Target, the transcriptional antiterminator Rof from Campylobacterales: MDKKYTPVPCAFYDEFEVAAVKGQICEIVYLENDVEKIIKSKIINLQTKDKEEFVILENNQKIRLDFIQLFNGESPKNKKYC

Starting nanobody, numbered sequentially along its chain: AVQLQASGGGFVQPGGSLRLSCAASGFTFSDYNFGWFRQAPGKEREFVSAILKNEGTTYYADSVKGRFTISRDNSKNTVYLQMNSLRAEDTATYYCAAWRSKRPHDTYMYLYWGQGTQVTVSS

In silico complex, binder last:
């Protein structure tokens, strides 16, 4: 049974958009099959699909936002909801 | 059609001020985030500032922080960039852009661009 998407705080979402707009190389710590992974990449786009939200990386990897543990060292639990 | 019209550029001495405007039409202004970018001759376009629709959160490039202020007026469908303490290195063509976060349907993020306005800072 796949994990139901939990919307991230809008301030956290906004950081991904701004990073993509800036063309910034980002460090992303995320869970993949309950295993923590780390990648450094630009975010080339964001996608909303079936009410789930994703970042798209340079290698076309998609990461659903609620699996992201840290973005450039910042945790989603320190971000405001809208 | 989405339209963005940047204006307010000009010639100014170092230490001076200018206010750029970006008038928006063809979309629901309050649904969009806005940004200012600049490009000097021979350089890549670089991020300057952004203002988001959610609570009006603002972002600034380090090189302009404390000197530039972005704002938006939803009643006039206009975004502003107040540029104070201008330096020669701020000389560039300035562009505004708009993007909509979180769409109700399956979609990708897309940026709409306006035409540039020239800012020249020189003695």
């Amino acid at each position: 049974m796949d994990k139901k998407y939990t919307p991230v705080p809008c301030a956290f979402y906004d950081e991904f958009e701004v990073a993509a707009v800036k063309g910034q190389i980002c460090e992303i710590v995320y869970l993949e099959n309950d295993v923590e992974k780390i990648i450094k990449s630009k975010i080339i786009n964001l996608q909303t699909k079936d009410k789930e939200e994703f970042v798209i990386l340079e290698n076309n990897q998609k990461i659903r936002l609620d699996f992201i543990q840290l973005f450039n060292g910042e945790s989603p639990k320190n971000k405001k909801y809208c | 059609a989405v339209q963005l019209q940047a204006s307010g550029g000009g010639f100014v001495q170092p230490g001076g001020s200018l206010r750029l405007s970006c008038a928006a039409s063809g979309f629901t202004f309050s649904d969009y985030n806005f940004g200012w970018f600049r490009q000097a001759p021979g350089k890549e376009r670089e991020f300057v500032s952004a203002i988001l629709k959610n609570e009006g959160t603002t972002y600034y490039a380090d090189s302009v922080k404390g000197r530039f202020t972005i704002s938006r007026d939803n009643s006039k469908n206009t975004v502003y960039l107040q540029m104070n303490s201008l330096r020669a290195e701020d000389t560039a063509t300035y562009y505004c852009a708009a993007w909509r976060s979180k769409r109700p349907h399956d979609t990708y993020m897309y940026l709409y661009w306006g035409q540039g306005t020239q800012v020249t800072v020189s003695s």

All structures here, and all judgments of stronger, weaker or unchanged binding, are computed rather than measured.

## Round 1

What does N33L + D106R do to the starting nanobody?

Predicted affinity decreases sharply, so the starting design remains the reference. In the binder's CDR3, Asp106 hydrogen-bonds to the backbone of Rof Asp50, despite their like charges. Arginine removes that repulsion but loses the bond and only grazes Rof Thr48. In CDR1, either residue at 33 just brushes Rof Glu17. The lost bond may matter, but the two mutations cannot be judged separately.

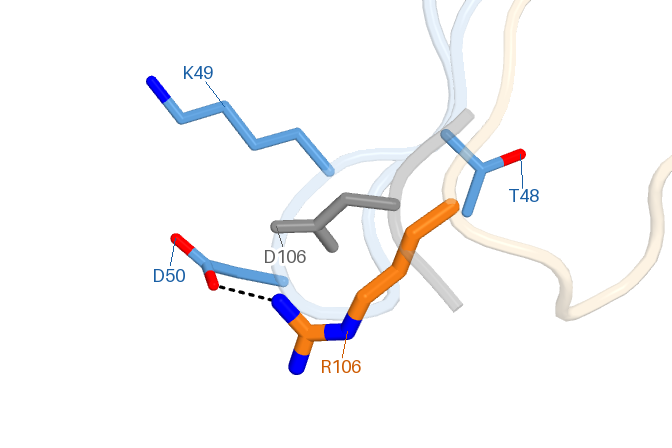
D106R, with the old side chain in gray, the new one in orange, and Rof Thr48, Lys49 and Asp50 in blue. Here and below, any dashes link polar atoms that lie close in one sampled model; the description keeps to bonds found in a majority of the models.

## Round 2

How does K102P, in CDR3, fare?

It outperforms the starting design in silico and becomes the reference. The binder's Lys102 makes only glancing contacts, whereas proline rests against Rof Leu46 and its backbone hydrogen-bonds to Rof Thr48. Binder Ser101 and Arg103 gain hydrogen bonds to Rof Tyr13, and binder Leu52 reaches Rof Val18. Proline restricts the backbone, so it plausibly holds the loop in a shape that fits this surface.

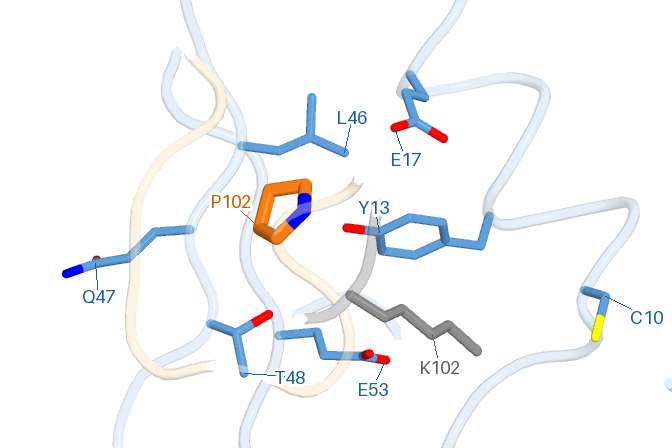
K102P beside Rof Tyr13, Glu17, Leu46 and Thr48.

## Round 3

What follows from S101D + T107Q, both in CDR3?

The pair is computed to be unfavorable. Binder Ser101 gives up its hydrogen bond to Rof Tyr13, and the aspartate puts a negative charge near Rof Glu17. Binder Arg103 also loses hydrogen bonds to Rof Val8 and Tyr13. The glutamine keeps threonine's backbone bond with Rof Thr48, so charge repulsion is the more visible suspect, though neither mutation is isolated.

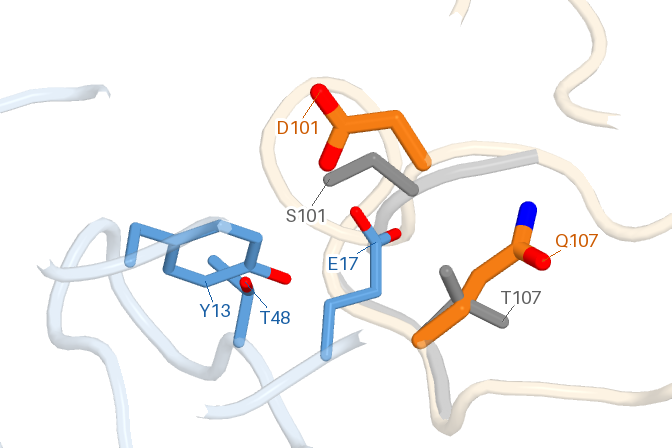
S101D + T107Q with Rof Tyr13, Glu17 and Thr48.

## Round 4

How does an aromatic ring at that serine position, S101Y, compare with the reference?

It is predicted to be severely damaging. The new tyrosine lies against Rof Tyr13 instead of hydrogen-bonding to it. Meanwhile, binder Pro102 comes off Rof Leu46, and binder Arg103 loses its hold on Rof Tyr13. Binder Met109 gains some packing, but the rigid ring seems to find room at its neighbors' expense.

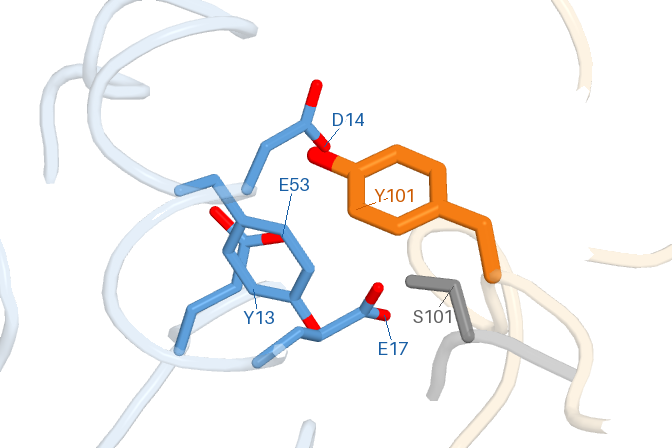
S101Y among Rof Tyr13, Asp14, Glu17 and Glu53.

## Round 5

What is the effect of E55W + D106E?

The pair is predicted to be tolerated, with no clear gain, and is not kept. In CDR2, tryptophan reaches Rof Cys82, where the binder's Glu55 has no stable partner. In CDR3, Glu106 preserves the hydrogen bond to the backbone of Rof Asp50, adds one to that of Rof Lys51, and leans on Rof Thr48 as well as Lys49. Extra contacts need not bring higher predicted affinity.

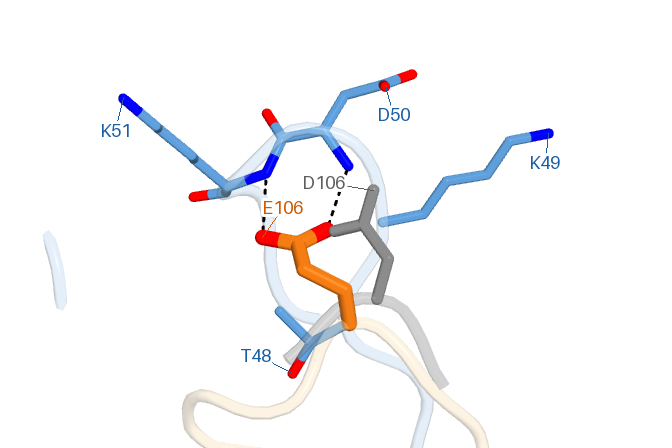
D106E alongside Rof Thr48, Lys49, Asp50 and Lys51.

## Round 6

What happens when S101K brings a positive charge into CDR3?

Predicted affinity is essentially unchanged, and the reference keeps serine. Lysine lies along Rof Tyr13 and forms a salt bridge with Rof Glu53, but binder Arg103 loses its contacts with Rof Val8 and Tyr13. Gains and losses may cancel. A flexible, positive chain appears to suit this acidic neighborhood better than a rigid ring does.

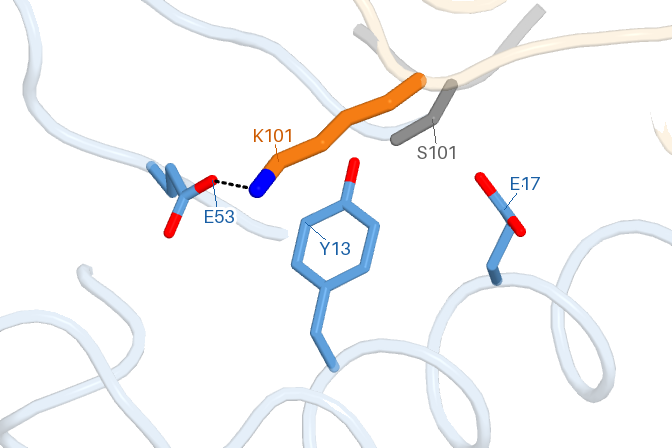
S101K near Rof Tyr13, Glu17 and Glu53.

## Round 7

How does the design respond to Y108H + M109Q?

It underperforms badly in silico. In the reference CDR3, Tyr108 covers Rof Asn45, Gln47 and Ile56 and hydrogen-bonds to that glutamine. Binder Met109 touches Rof Val21 while its backbone bonds to Rof Asn45 and Leu46. The variant cannot be placed reliably on the target, so its contacts are unknown. More polar side chains probably weaken this packing, though either mutation could be responsible.

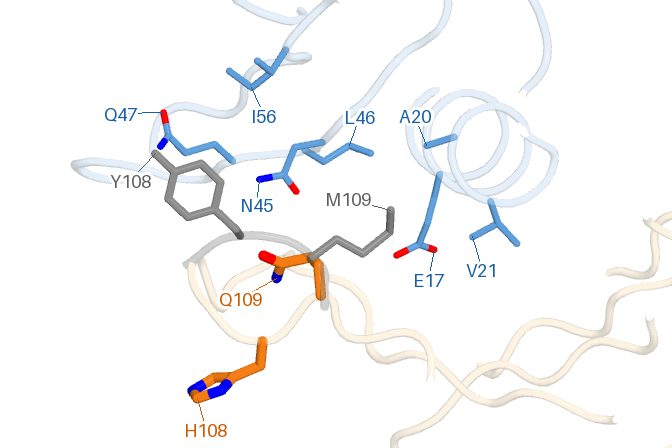
Y108H + M109Q with Rof Val21, Asn45, Leu46, Gln47 and Ile56.

## Round 8

What about M109L alone?

It is computed to be neutral, and methionine stays. Leucine keeps the backbone hydrogen bonds to Rof Asn45 and Leu46, while its side chain meets Rof Leu46 instead of Val21. A nonpolar residue of similar size apparently serves about equally well.

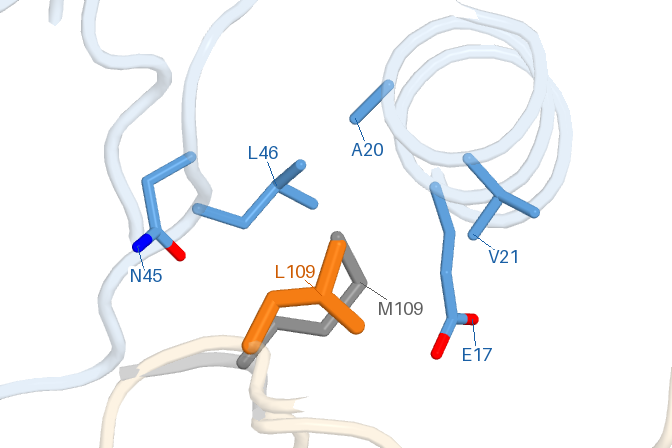
M109L beside Rof Ala20, Val21, Asn45 and Leu46.

## Round 9

Where does S101F stand against the reference?

It is computed to be strongly unfavorable. Phenylalanine spreads across Rof Tyr13, Leu46, Gln47 and Thr48 but cannot make serine's hydrogen bond. Binder Pro102 loses Rof Leu46, binder Arg103 loses its bond to Rof Val8, and the nanobody's framework Phe47 leaves Rof Val21. As with tyrosine, the ring seems to displace contacts worth more than its own.

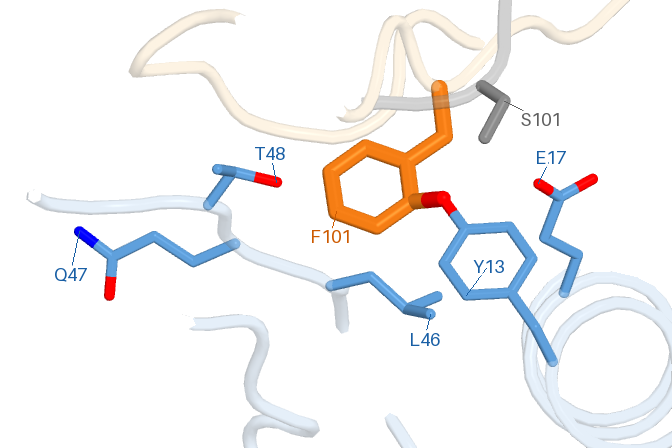
S101F among Rof Tyr13, Glu17, Leu46, Gln47 and Thr48.

## Round 10

What comes of Y59K + P102L?

Predicted affinity decreases steeply. In CDR2, lysine retains tyrosine's contact with Rof Val18 and adds a salt bridge to Rof Glu15. In CDR3, leucine still reaches Rof Leu46, but the backbone hydrogen bond moves from Rof Thr48 to Glu17, and binder Ser101 and Arg103 lose their bonds to Rof Tyr13. This suggests a loop that shifts without its proline, although Y59K may share the cost.

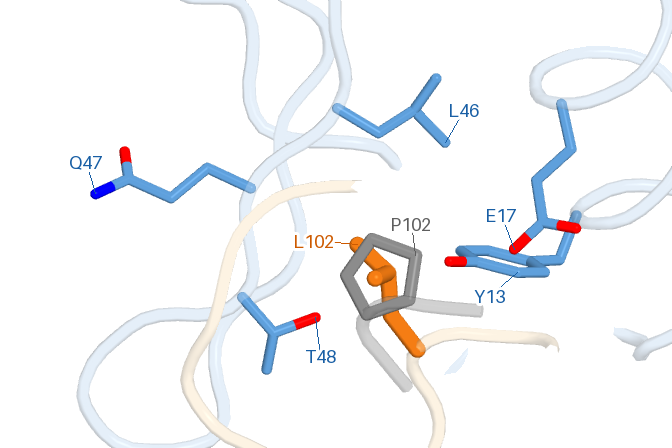
P102L with Rof Tyr13, Glu17, Leu46, Gln47 and Thr48.

## Round 11

What does exchanging a charged CDR3 residue for a nonpolar one, R103I, do?

The mutation is predicted to be damaging. The binder's Arg103 forms a salt bridge with Rof Glu53, lies against Rof Tyr13 and hydrogen-bonds to the backbone of Rof Val8. Isoleucine keeps none of this and merely skims Rof Thr48. Its neighbors find new contacts, but arginine's reach and charge seem hard to replace.

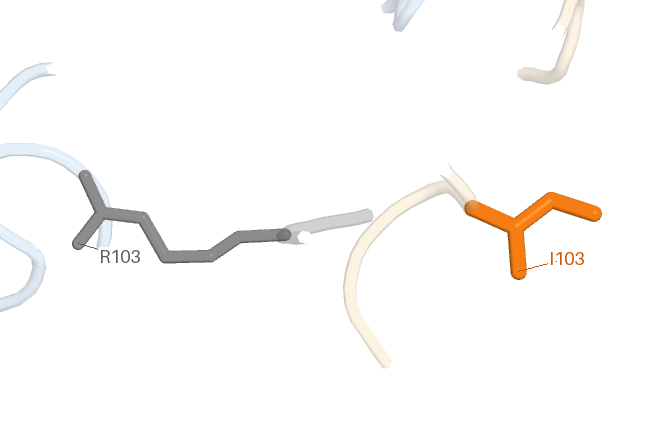
R103I, with the old binder laid onto the new pose and no target residue close enough to be drawn.

## Round 12

How does N54R + Y110R perform?

Predicted affinity increases, and both mutations enter the reference. In CDR2, Asn54 has no lasting partner, whereas arginine rests on Rof Cys10 and forms a salt bridge with Rof Asp14. Binder Ser101 switches its hydrogen bond from Rof Tyr13 to Glu17. Position 110, in CDR3, has no consistent target contact with either side chain. The salt bridge is the likeliest explanation, but a contribution from Y110R cannot be excluded.

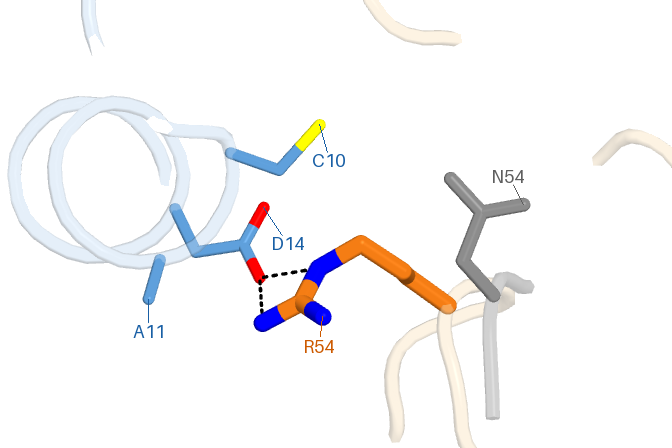
N54R beside Rof Cys10, Ala11 and Asp14.

## Round 13

What is the result of Y59L + P102T?

The variant underperforms the reference in silico. Leucine stays on Rof Val18 but lacks the hydrogen bond that binder Tyr59 now makes to Rof Glu15. Threonine keeps contact with Rof Leu46 and hydrogen-bonds to Rof Tyr13 and Thr48, while binder Phe47 slips off Rof Val21. The new bonds may not repay the loss of tyrosine's hydroxyl, proline's rigidity or both.

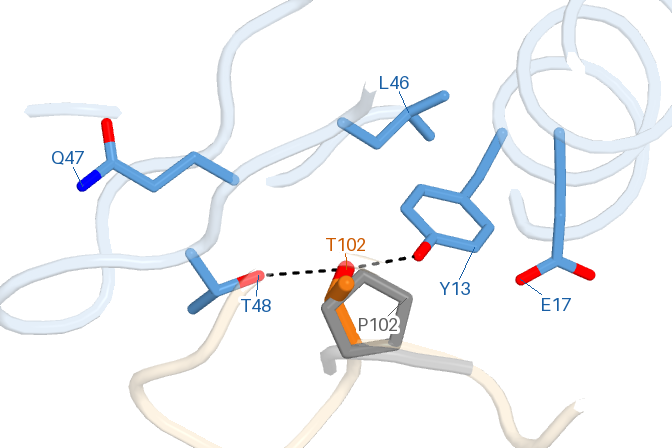
P102T near Rof Tyr13, Glu17, Leu46, Gln47 and Thr48.

## Round 14

What happens when T107G removes a CDR3 side chain?

The mutation is predicted to be advantageous and is carried forward. Threonine and glycine make the same backbone-to-backbone hydrogen bond with Rof Thr48. Elsewhere, the backbone of binder Ser101 gains a bond to Rof Glu17, and binder Arg103 loses one to Rof Val8. The contacts do not clearly explain the gain; glycine's freedom may let the loop settle with less strain.

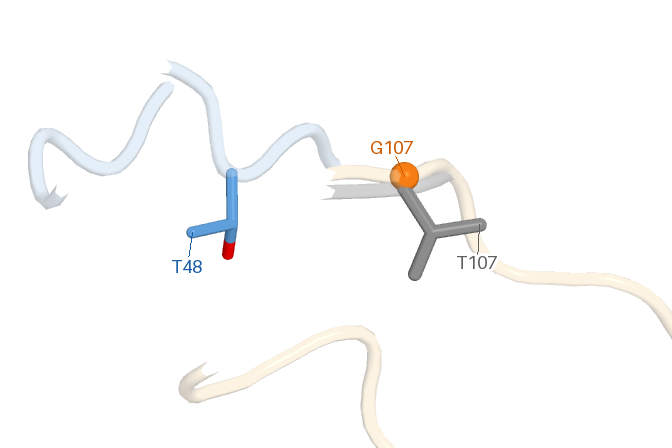
T107G next to Rof Thr48.

## Round 15

How does M109Y fare?

It is computed to be highly unfavorable. Tyrosine keeps methionine's backbone bonds and touches more of Rof, adding Asn45 and Leu46 to Val21. However, binder Trp99 no longer packs against Rof Glu17, and binder Ser101 and Pro102 lose their backbone bonds to Rof Glu17 and Thr48, respectively. A site that accepts methionine or leucine may be too tight for the ring, unsettling the rest of CDR3.

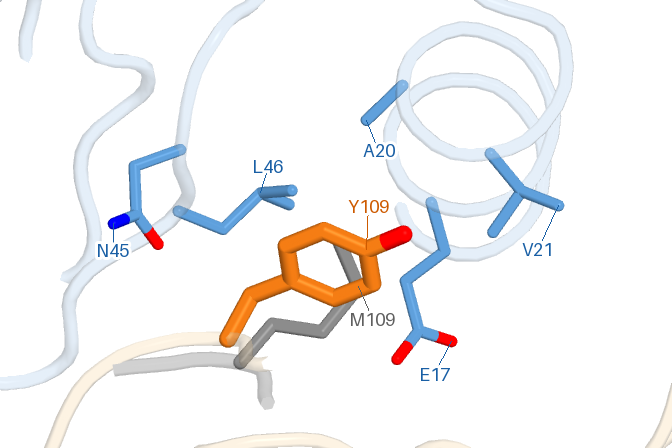
M109Y among Rof Glu17, Ala20, Val21, Asn45 and Leu46.

## Round 16

What does Y59T + L111P do?

Predicted affinity decreases. Threonine keeps contact with Rof Val18 but not the hydrogen bond to Rof Glu15. In CDR3, Leu111 rests on Rof Val21, which proline fails to do, and the binder's framework Phe37 loses that valine too. Both the missing bond and the thinner nonpolar cover could contribute.

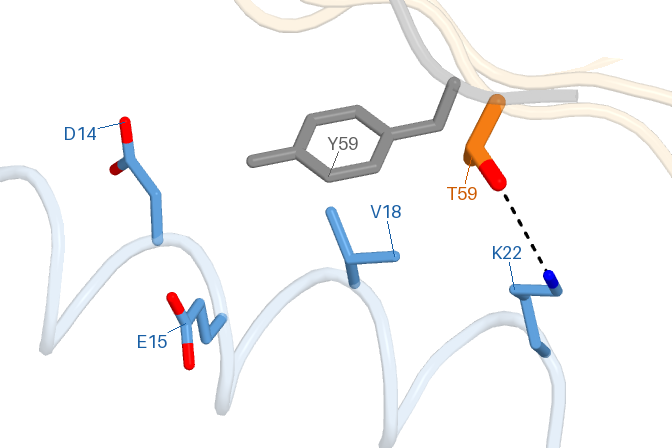
Y59T with Rof Asp14, Glu15, Val18 and Lys22.

## Round 17

How does Y59I + P102D compare with the reference?

It underperforms in silico. Isoleucine holds on to Rof Val18 but cannot hydrogen-bond to Rof Glu15. Aspartate gives up proline's contacts with Rof Leu46 and Thr48 and finds no stable replacement. A carboxylate is probably a poor match for a nonpolar spot near Rof Glu17, though its effect is not separated from that of Y59I.

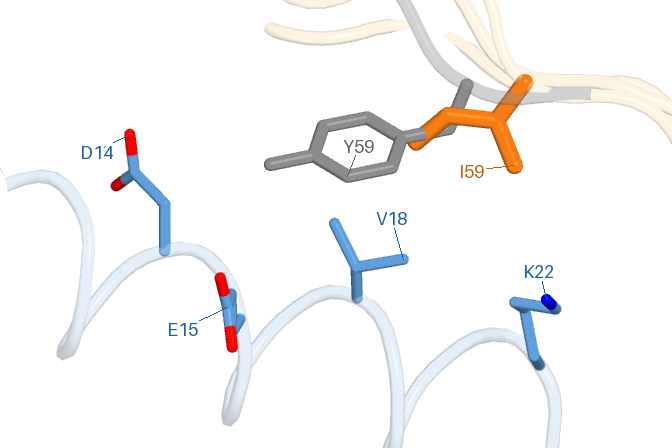
Y59I beside Rof Asp14, Glu15, Val18 and Lys22.

## Round 18

What is the effect of G107Y?

It is computed to be unfavorable. The backbone bond with Rof Thr48 persists, and the ring adds no contact. Binder Ser101 loses its backbone bond to Rof Glu17, while binder Arg103 recovers bonds to Rof Val8 and Tyr13. This largely reverses the changes seen with T107G, supporting the idea that the position acts through loop shape.

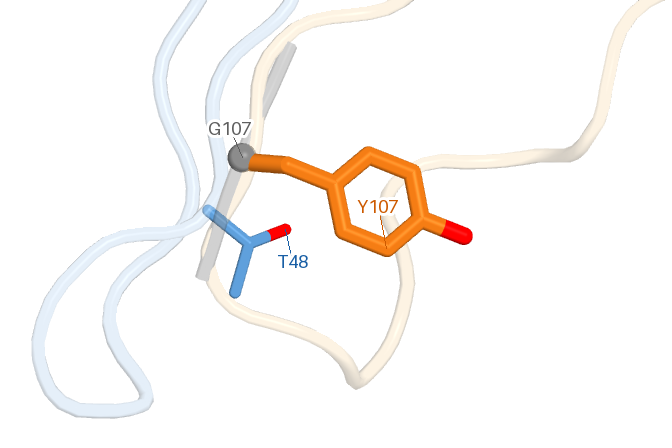
G107Y next to Rof Thr48.

## Round 19

What does H105S, in CDR3, change?

Predicted affinity holds about steady, and the reference keeps histidine. Both side chains only brush Rof Thr48, which suggests a peripheral position. Binder Ser101 loses its backbone bond to Rof Glu17 here too, so that bond alone is unlikely to explain the results at binder position 107.

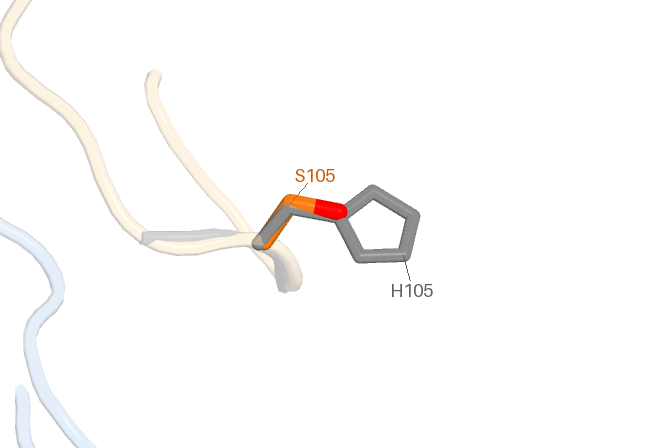
H105S, with no target residue near enough to be drawn.

## The resulting design

The best design carries N54R + K102P + T107G + Y110R. It far outperforms the starting nanobody in silico, and its interface is predicted with confidence.

Its sequence: AVQLQASGGGFVQPGGSLRLSCAASGFTFSDYNFGWFRQAPGKEREFVSAILKREGTTYYADSVKGRFTISRDNSKNTVYLQMNSLRAEDTATYYCAAWRSPRPHDGYMRLYWGQGTQVTVSS

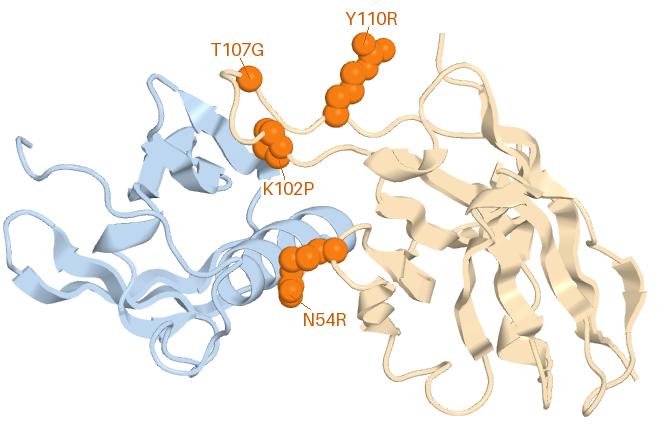
The whole final complex, with Rof in pale blue, the nanobody in pale orange, and the side chains that differ from the start as orange spheres.

## What Rof wants from a binder

The predictions favor nonpolar cover for the helical Rof Val21, supplied by binder Phe37, Phe47, Trp99, Met109 and Leu111. They also favor a CDR3 whose backbone, at 107 and 109, pairs with the Rof strand from Asn45 to Thr48, with binder Tyr108 lying across it. Among the residues tried, proline does best at binder position 102, glycine at 107, and methionine or leucine at 109.

Around this core, the favored designs give Rof's acidic residues positive or hydrogen-bonding partners. Binder Arg54 meets Rof Asp14, binder Arg103 meets Rof Glu53, binder Tyr59 bonds to Rof Glu15, and binder Trp99 and Ser101 bond to Rof Glu17. Lysine is tolerated at binder position 101, and either acidic residue at 106 can bond to the backbone of Rof Asp50.

On the binder, the predictions argue against aromatic rings at 101, 107 and 109, and against isoleucine at 103. Less certainly, because these mutations come only in pairs, they disfavor aspartate at 101 or 102, arginine at 106, glutamine at 109, and replacing Tyr59, Tyr108 or Leu111. Overall, they favor side chains that preserve the fit of the whole CDR3 loop over those that simply touch more of Rof.